The binder covers a mixed surface of ribosomal protein S8 from Basidiomycota: a stretch near the N-terminus, nonpolar side chains on neighboring helices and loops, and several lysines and arginines. All structures and binding changes described here are computational predictions, not experimental observations.

Target sequence: MASVTNTSLPAILCTTLRNASRARLRCVQLMKSKQNLKIAQILLKHGFVSNVHYGTATSPVPADANGAPIAAQRIWVHLKYRNDRPVLGDLQLISKPSRRITVSTQELHRLLTGRRAQYVPPIGMGEIAIVRTGDGQLLEAREALTANAAGELVARIGPDI

The starting binder, a helical miniprotein of 94 residues, is the first lead: SKKLREEYEALAVELIKLLNKAIKQGGEIDVRDIIDDDGLGEAWVVAYERYKKNGWKEVAKKYAGGDLKISKKEFEKIYNAVMKARERKEKENQ

This is the structural model for those sequences.
């Protein structure tokens, strides 16, 4: 991994999840934010993690998050492994604050059909990408294209090799 | 309320510590990460009010153990962006 220059909150999320997967942790906690929750929910929907729920910094129990101080609340993510290999294998940021990569719907279609766009390699089988649309919503790339939306390529997520 | 403000100040500690660590590693802050999340935006506002009340040295001590790499200028820039985003949302909700 050559890039440690991606330090936006999505970058911190990707680093946190990557490190936890490499350490074979059963679960990992994330700072509670709208963006972290949405990314975690996309990962859950697409089978990269086994569970996403609220908890606190000291407890993974969802009921303990109710009434907990805001700063103590966390998003807990349960990681998946098959044959001692992480299902959540590779997380890479595509855009960073100094160099945002924004794609049209045509370019997004190219990426999803085996072609590159704006020097971004195509999104492969078993891989997903996260897109931030013009209204700030985070969607998986195929879902964004189905909604006739496109925008900033935030990250790509794939299985371990 | 005072209790809620204290909770947002504690959230600001967590947020600023994470961003400060990232900046120490050569990164940069994406202001959208803060303004698009009402909770993180409020945490930033509470931290900025601490700065205006108690000065930069106290902010650096509280949020980064004295080694705060976020500049005063950037701190204020993000605060102003949060306040502009709030004004925009208030107009849309009228």
């Amino acid at each position: 991994m050559a890039s440690v220059t991606n330090t936006s909150l999505p970058a911190i999320l990707c680093t946190t999840l990557r490190n936890a997967s490499r350490a074979r942790l059963r679960c990992v906690q994330l700072m509670k934010s709208k963006q972290n929750l949405k990314i975690a929910q996309i990962l859950l929907k697409h089978g990269f993690v086994s569970n996403v729920h609220y908890g606190t910094a000291t407890s993974p129990v969802p009921a303990d998050a109710n009434g907990a101080p805001i700063a103590a609340q966390r998003i807990w993510v349960h990681l998946k492994y098959r044959n001692d290999r992480p299902v959540l294998g590779d997380l890479q940021l595509i855009s960073k604050p100094s160099r945002r990569i924004t794609v049209s719907t045509q370019e997004l279609h190219r990426l999803l059909t085996g072609r590159r766009a704006q020097y971004v390699p195509p999104i492969g089988m078993g891989e997903i990408a996260i897109v931030r649309t013009g209204d700030g919503q985070l969607l998986e790339a195929r879902e964004a294209l189905t909604a006739n939306a496109a925008g900033e390529l935030v990250a790509r997520i794939g299985p371990d090799i | 309320s005072k209790k809620l403000r204290e909770e947002y100040e504690a959230l600001a500690v967590e947020l600023i510590k994470l961003l400060n660590k990232a900046i120490k590693q050569g990164g940069e802050i994406d202001v959208r990460d803060i303004i698009d999340d009402d909770g993180l935006g409020e945490a930033w506002v509470v931290a900025y009010e601490r700065y205006k009340k108690n000065g930069w040295k106290e902010v650096a001590k509280k949020y980064a153990g004295g080694d705060l790499k976020i500049s005063k200028k950037e701190f204020e820039k993000i605060y102003n962006a949060v306040m502009k985003a709030r004004e925009r949302k208030e107009k849309e909700n009228q």

## Candidate 1: E14D, L15M, E28K

Binder E14 forms a salt bridge with target R74, and L15 rests against target M31. Binder E28, in a loop, touches target P97 and hydrogen-bonds to T7 and S98. With these changes, predicted binding suffers greatly. The model cannot place the binder reliably. Reversing a charge near a basic surface is a plausible cause, but the three effects cannot be separated.

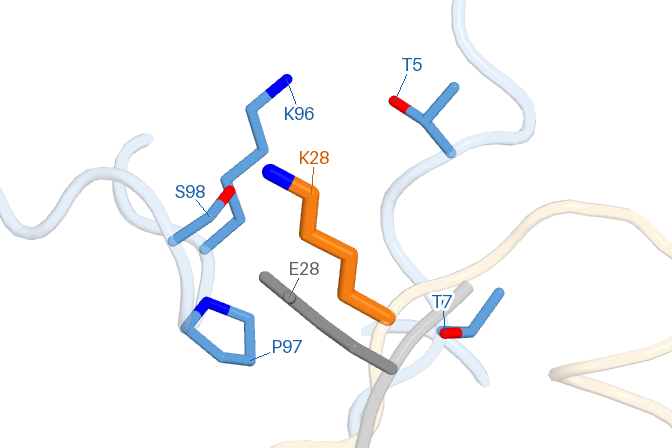
E28K overlaid on the earlier pose near target T7, P97 and S98, with the old side chain gray, the new one orange and target residues blue. In every panel, a dashed line is a polar contact in that particular model; only those that persist from model to model count as bonds in the text.

## Candidate 2: E7L, Y8F, R32Y

E7 and Y8, on the binder's first helix, lie against target I70. On the second helix, R32 pairs with target E152 while pressing against the like-charged R100 and R132. The predicted effect on binding, judged against the current lead, is a reduction. No dependable complex emerges. Losing the salt bridge may cost more than relieving the repulsion gains.

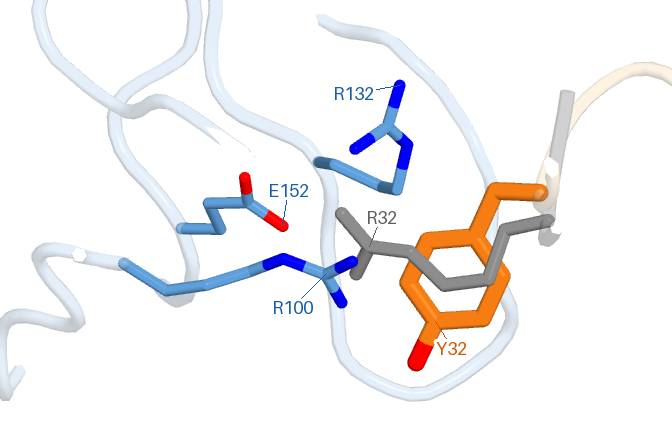
R32Y overlaid on the earlier pose beside target R100, R132 and E152.

## Candidate 3: D30Q, L40S

Binder loop residue D30 touches target P97 and forms a salt bridge with R100, while L40, on the binder's third helix, meets target M31. In the presence of these changes, modelled binding appears greatly diminished. The placement is uncertain, but removing a charge pair and a nonpolar contact could both contribute.

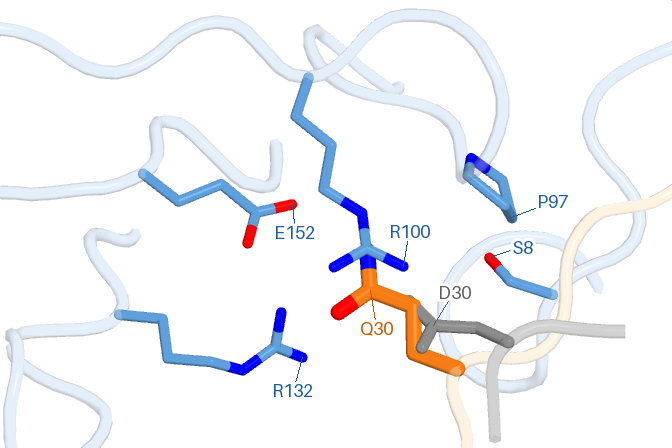
D30Q overlaid on the earlier pose near target P97 and R100.

## Candidate 4: L11E

L11, on the binder's first helix, nestles against target I70 and A71. With this single change, predicted binding suffers severely. The new contacts cannot be trusted, but glutamate probably pays to shed water against a nonpolar patch that offers little in return.

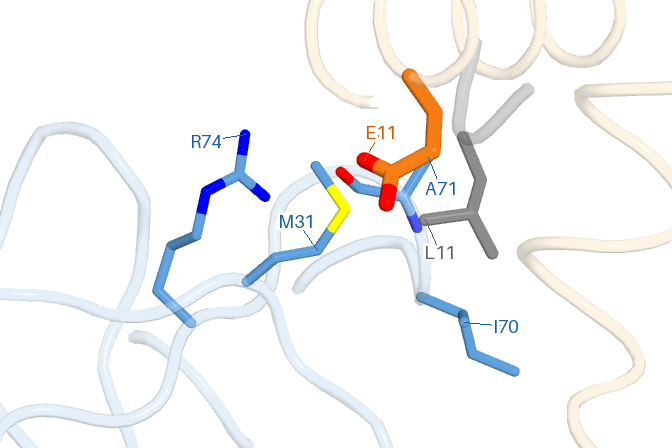
L11E with target M31, I70, A71 and R74.

## Candidate 5: D33A, D36S, D37F

Binder D33 hydrogen-bonds to target Q35 and the L9 backbone. Binder D36 only grazes target K34, while D37 bonds to that lysine's backbone and touches target S33. The computed effect on binding is a large reduction. The binder finds no clear position, perhaps because alanine and phenylalanine side chains cannot replace those hydrogen bonds.

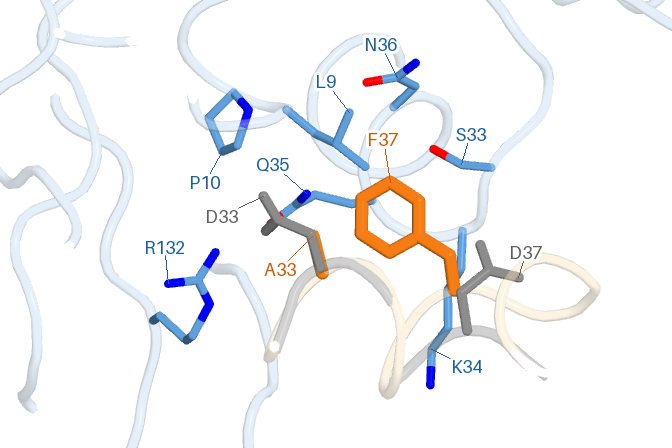
D37F and D33A overlaid on the earlier pose near target L9, S33, K34 and Q35.

## Candidate 6: E28N, D33Y

Binder E28 engages target T7, P97 and S98, and binder D33 engages target L9 and Q35. With both replaced, predicted binding appears diminished. The geometry is unresolved, though each change removes a negative charge that may suit this basic surface.

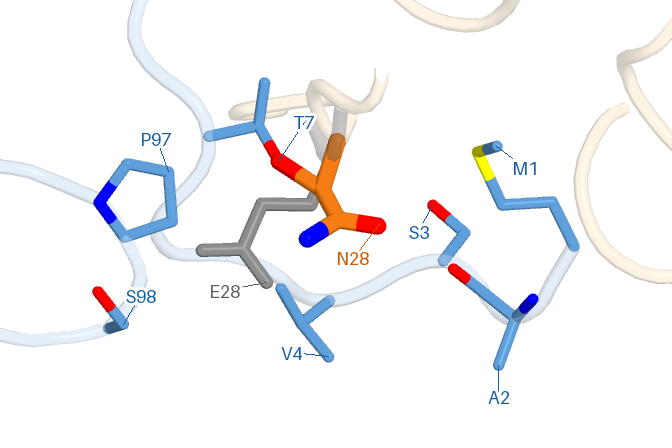
E28N with target T7, P97, S98 and residues at the N-terminus.

## Candidate 7: L11W, D37L

Binder L11 sits on target I70 and A71, and binder D37 holds the backbone of target K34. For this pair, predicted binding suffers. Without a trustworthy complex, the reasons are tentative: tryptophan may be too bulky, and leucine's side chain cannot hydrogen-bond.

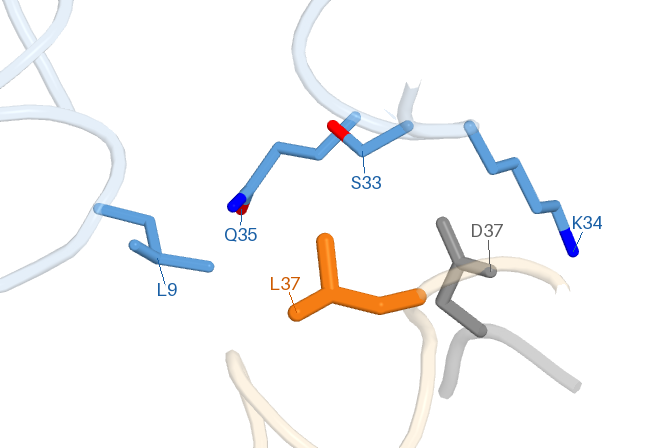
D37L overlaid on the earlier pose beside target S33, K34 and Q35.

## Candidate 8: L4K, A22L

On the binder's first helix, L4 brushes target I70 and A22 touches target T7. The predicted effect on binding is an improvement, and both changes carry forward.

L22 now reaches target N6, T7, S8 and I12, while K4 has no lasting partner and binder E7 leaves target I70. Leucine probably fills space that alanine leaves empty, although it is not tested alone.

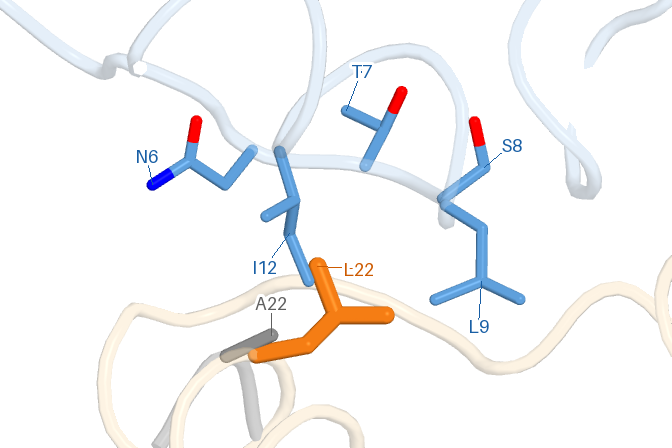
A22L with target N6, T7, S8, L9 and I12.

## Candidate 9: Y8F, E28K

In the current lead, Y8 contacts target I70, while E28 touches target P97 and bonds to the backbones of T7 and S98. In the presence of these changes, modelled binding appears sharply diminished. No reliable arrangement is found. E28K is shared with candidate 1, which strengthens the suspicion against lysine here without isolating it.

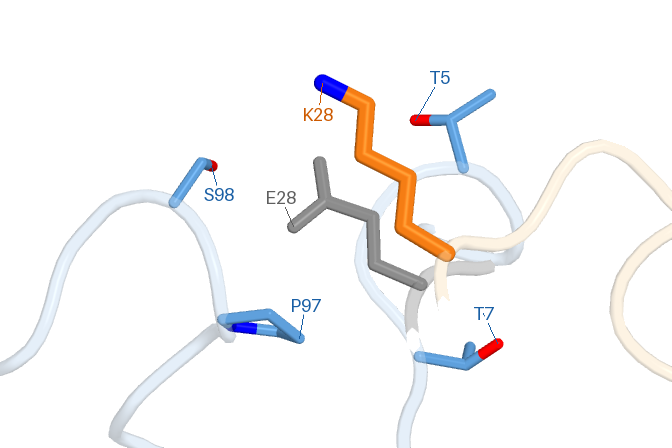
E28K with target T5, T7, P97 and S98.

## Candidate 10: K4L, L22A, K91R

Binder L22 covers target N6, T7, S8 and I12, whereas binder K4 and K91 make no persistent contact. With these changes, predicted binding suffers.

A22 reaches only T7, and L4 again skims I70. Binder L19 also loses target L9, and E28 loses its contacts with P97 and the S98 backbone. This reversal suggests that leucine at position 22 helps seat its neighbors too.

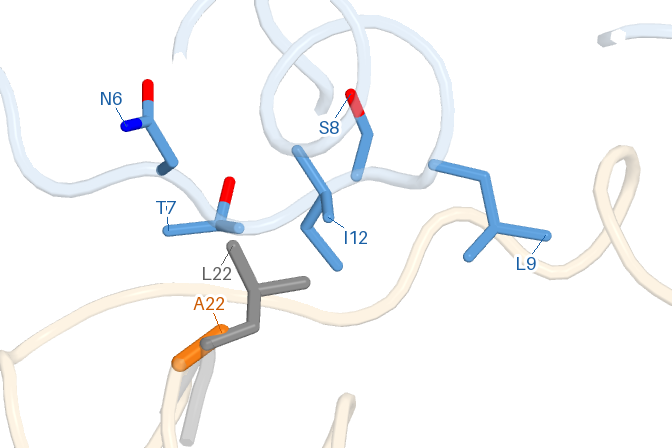
L22A with target N6, T7, S8, L9 and I12.

## Candidate 11: D30Q, D37S

Binder D30 touches target P97 and pairs with R100, and binder D37 bonds to the target K34 backbone. The expected effect on binding is a steep reduction. The model settles on no clear complex. As in candidate 3, glutamine lacks the charge for a salt bridge, and serine may be too short to replace D37.

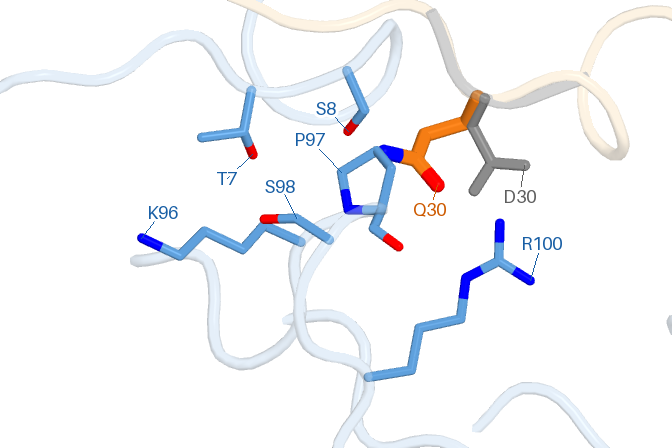
D30Q overlaid on the earlier pose near target P97, S98 and R100.

## Candidate 12: E14N, G39E, R86M

Binder E14 pairs with target R74. G39 and R86, on the binder's third and fifth helices, have no regular target partner. With these changes present, predicted binding appears enhanced, and all three enter the current lead.

N14 trades the salt bridge for a hydrogen bond to the target A71 backbone, and E39 forms a new salt bridge with target K32. Binder L18 and L22 gain target L9, while L22 loses N6 and D30 loses P97. The new polar contacts plausibly help, but no single change can take the credit.

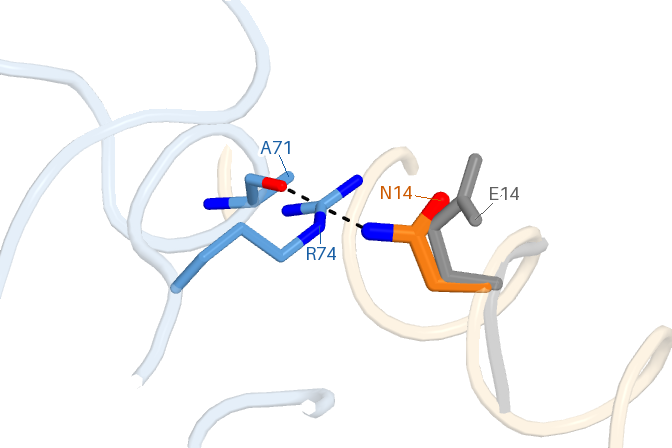
E14N with target A71 and R74.

## Candidate 13: I35A

I35, on the binder's second helix, makes no sustained contact with the target. With alanine there, predicted binding improves, and the change is kept.

A35 has no steady partner either. Elsewhere, binder L22 regains target N6 and Q25 hydrogen-bonds to it, while target L9 loses its contact with L22 and its backbone bond to D33. The smaller side chain may let the helices settle differently, but the contacts do not clearly explain the gain.

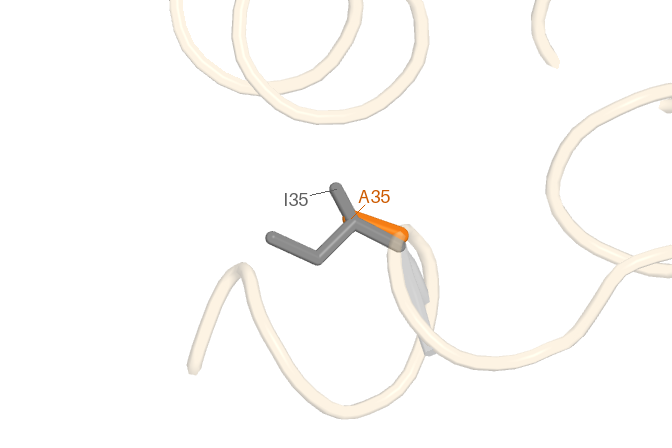
I35A, with no target residue near enough to draw.

## Candidate 14: D36Y

D36, on the binder's second helix, only skirts target K34. The predicted effect on binding is roughly neutral, so the current lead stays. Y36 leans on target G136, a reminder that an added contact need not bring a benefit.

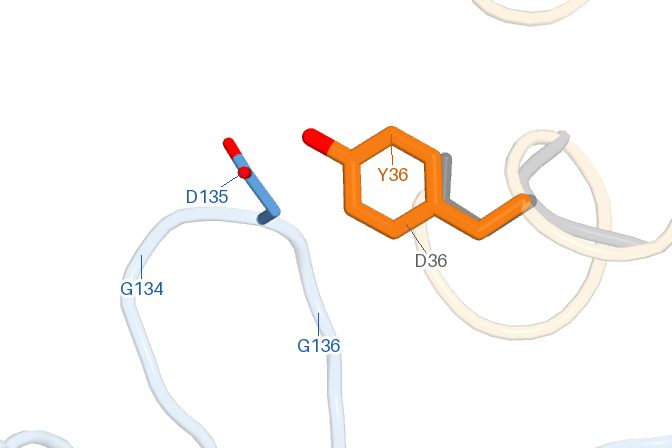
D36Y with target G134, D135 and G136.

## Candidate 15: D30S

Binder D30 still forms its salt bridge with target R100. In the presence of serine, computed binding appears greatly diminished.

S30 touches target P97 and binder E28 gains a bond to S98, but the salt bridge is gone and binder L11 loses target I70. This lone change points to the importance of the negative charge, consistent with both D30Q candidates.

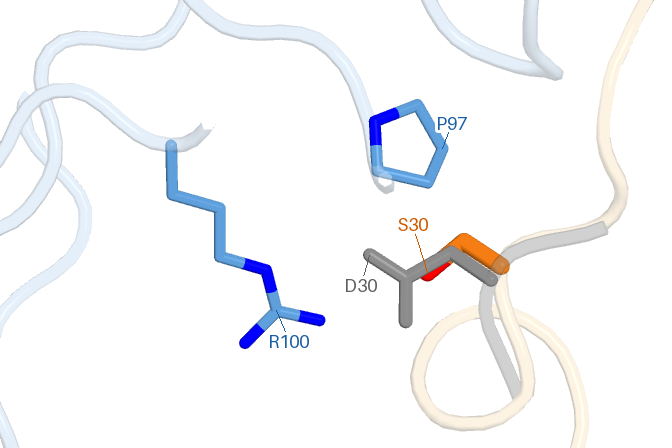
D30S with target P97 and R100.

## Candidate 16: D33Y

Binder D33 lies against target L9 and hydrogen-bonds to Q35. With this change, predicted binding suffers.

Y33 touches target L9, S33 and Q35, with its hydrogen bond now going to S33. Binder L22 and E28 also gain contacts. These additions evidently fail to compensate, perhaps because aspartate's charge or its bond to Q35 matters more.

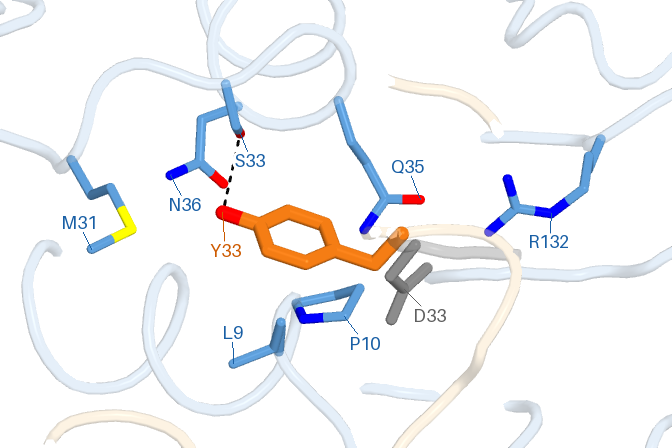
D33Y with target L9, S33 and Q35.

## Candidate 17: D30F, D36W

Binder D30 pairs with target R100, and binder D36 lies at the fringe of target K34. The predicted effect on binding is a large reduction. The binder's position is left uncertain. Since position 36 tolerates tyrosine, losing D30 is the likelier cause.

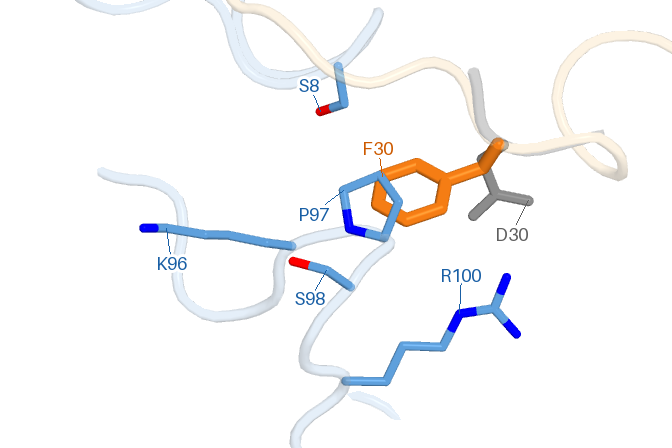
D30F overlaid on the earlier pose near target P97, S98 and R100.

## What the target asks of a binder

The best design is candidate 13, which carries L4K, E14N, A22L, I35A, G39E and R86M and is predicted to bind far better than the start.

Its sequence: SKKKREEYEALAVNLIKLLNKLIKQGGEIDVRDIADDDELGEAWVVAYERYKKNGWKEVAKKYAGGDLKISKKEFEKIYNAVMKAMERKEKENQ

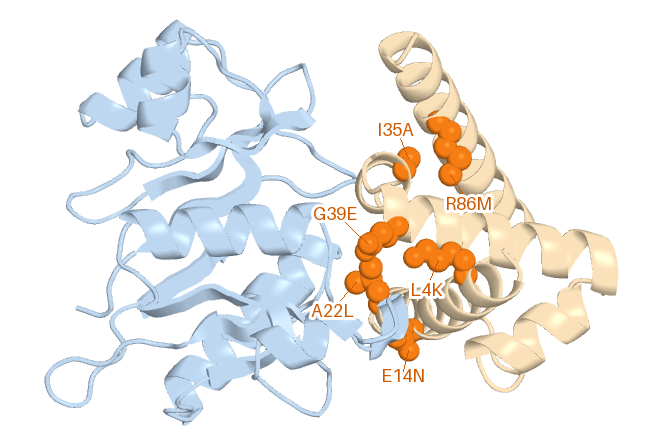
The final complex, with the target pale blue, the binder pale orange and side chains that differ from the start as orange spheres.

The predictions favor a nonpolar face on the binder's first helix: L11 against target I70 and A71, L18 and L19 around target L9, and leucine rather than alanine at position 22, against target N6, T7, S8 and I12.

Beside that face, they favor acidic side chains. The clearest case is binder D30 opposite target R100, followed by D33 at target Q35. Support for E28 at target T7 and S98, D37 at the K34 backbone and E39 at K32 comes only from combined changes, as does support for neutral N14 at A71 and basic R32 at E152. Away from direct contact, alanine is preferred to isoleucine at binder position 35.

The predictions argue against glutamate at position 11, an uncharged residue at 30, tyrosine at 33 and probably lysine at 28. On this surface, they favor keeping well-matched charges and hydrogen bonds over replacing them with bulk that merely touches more of the target.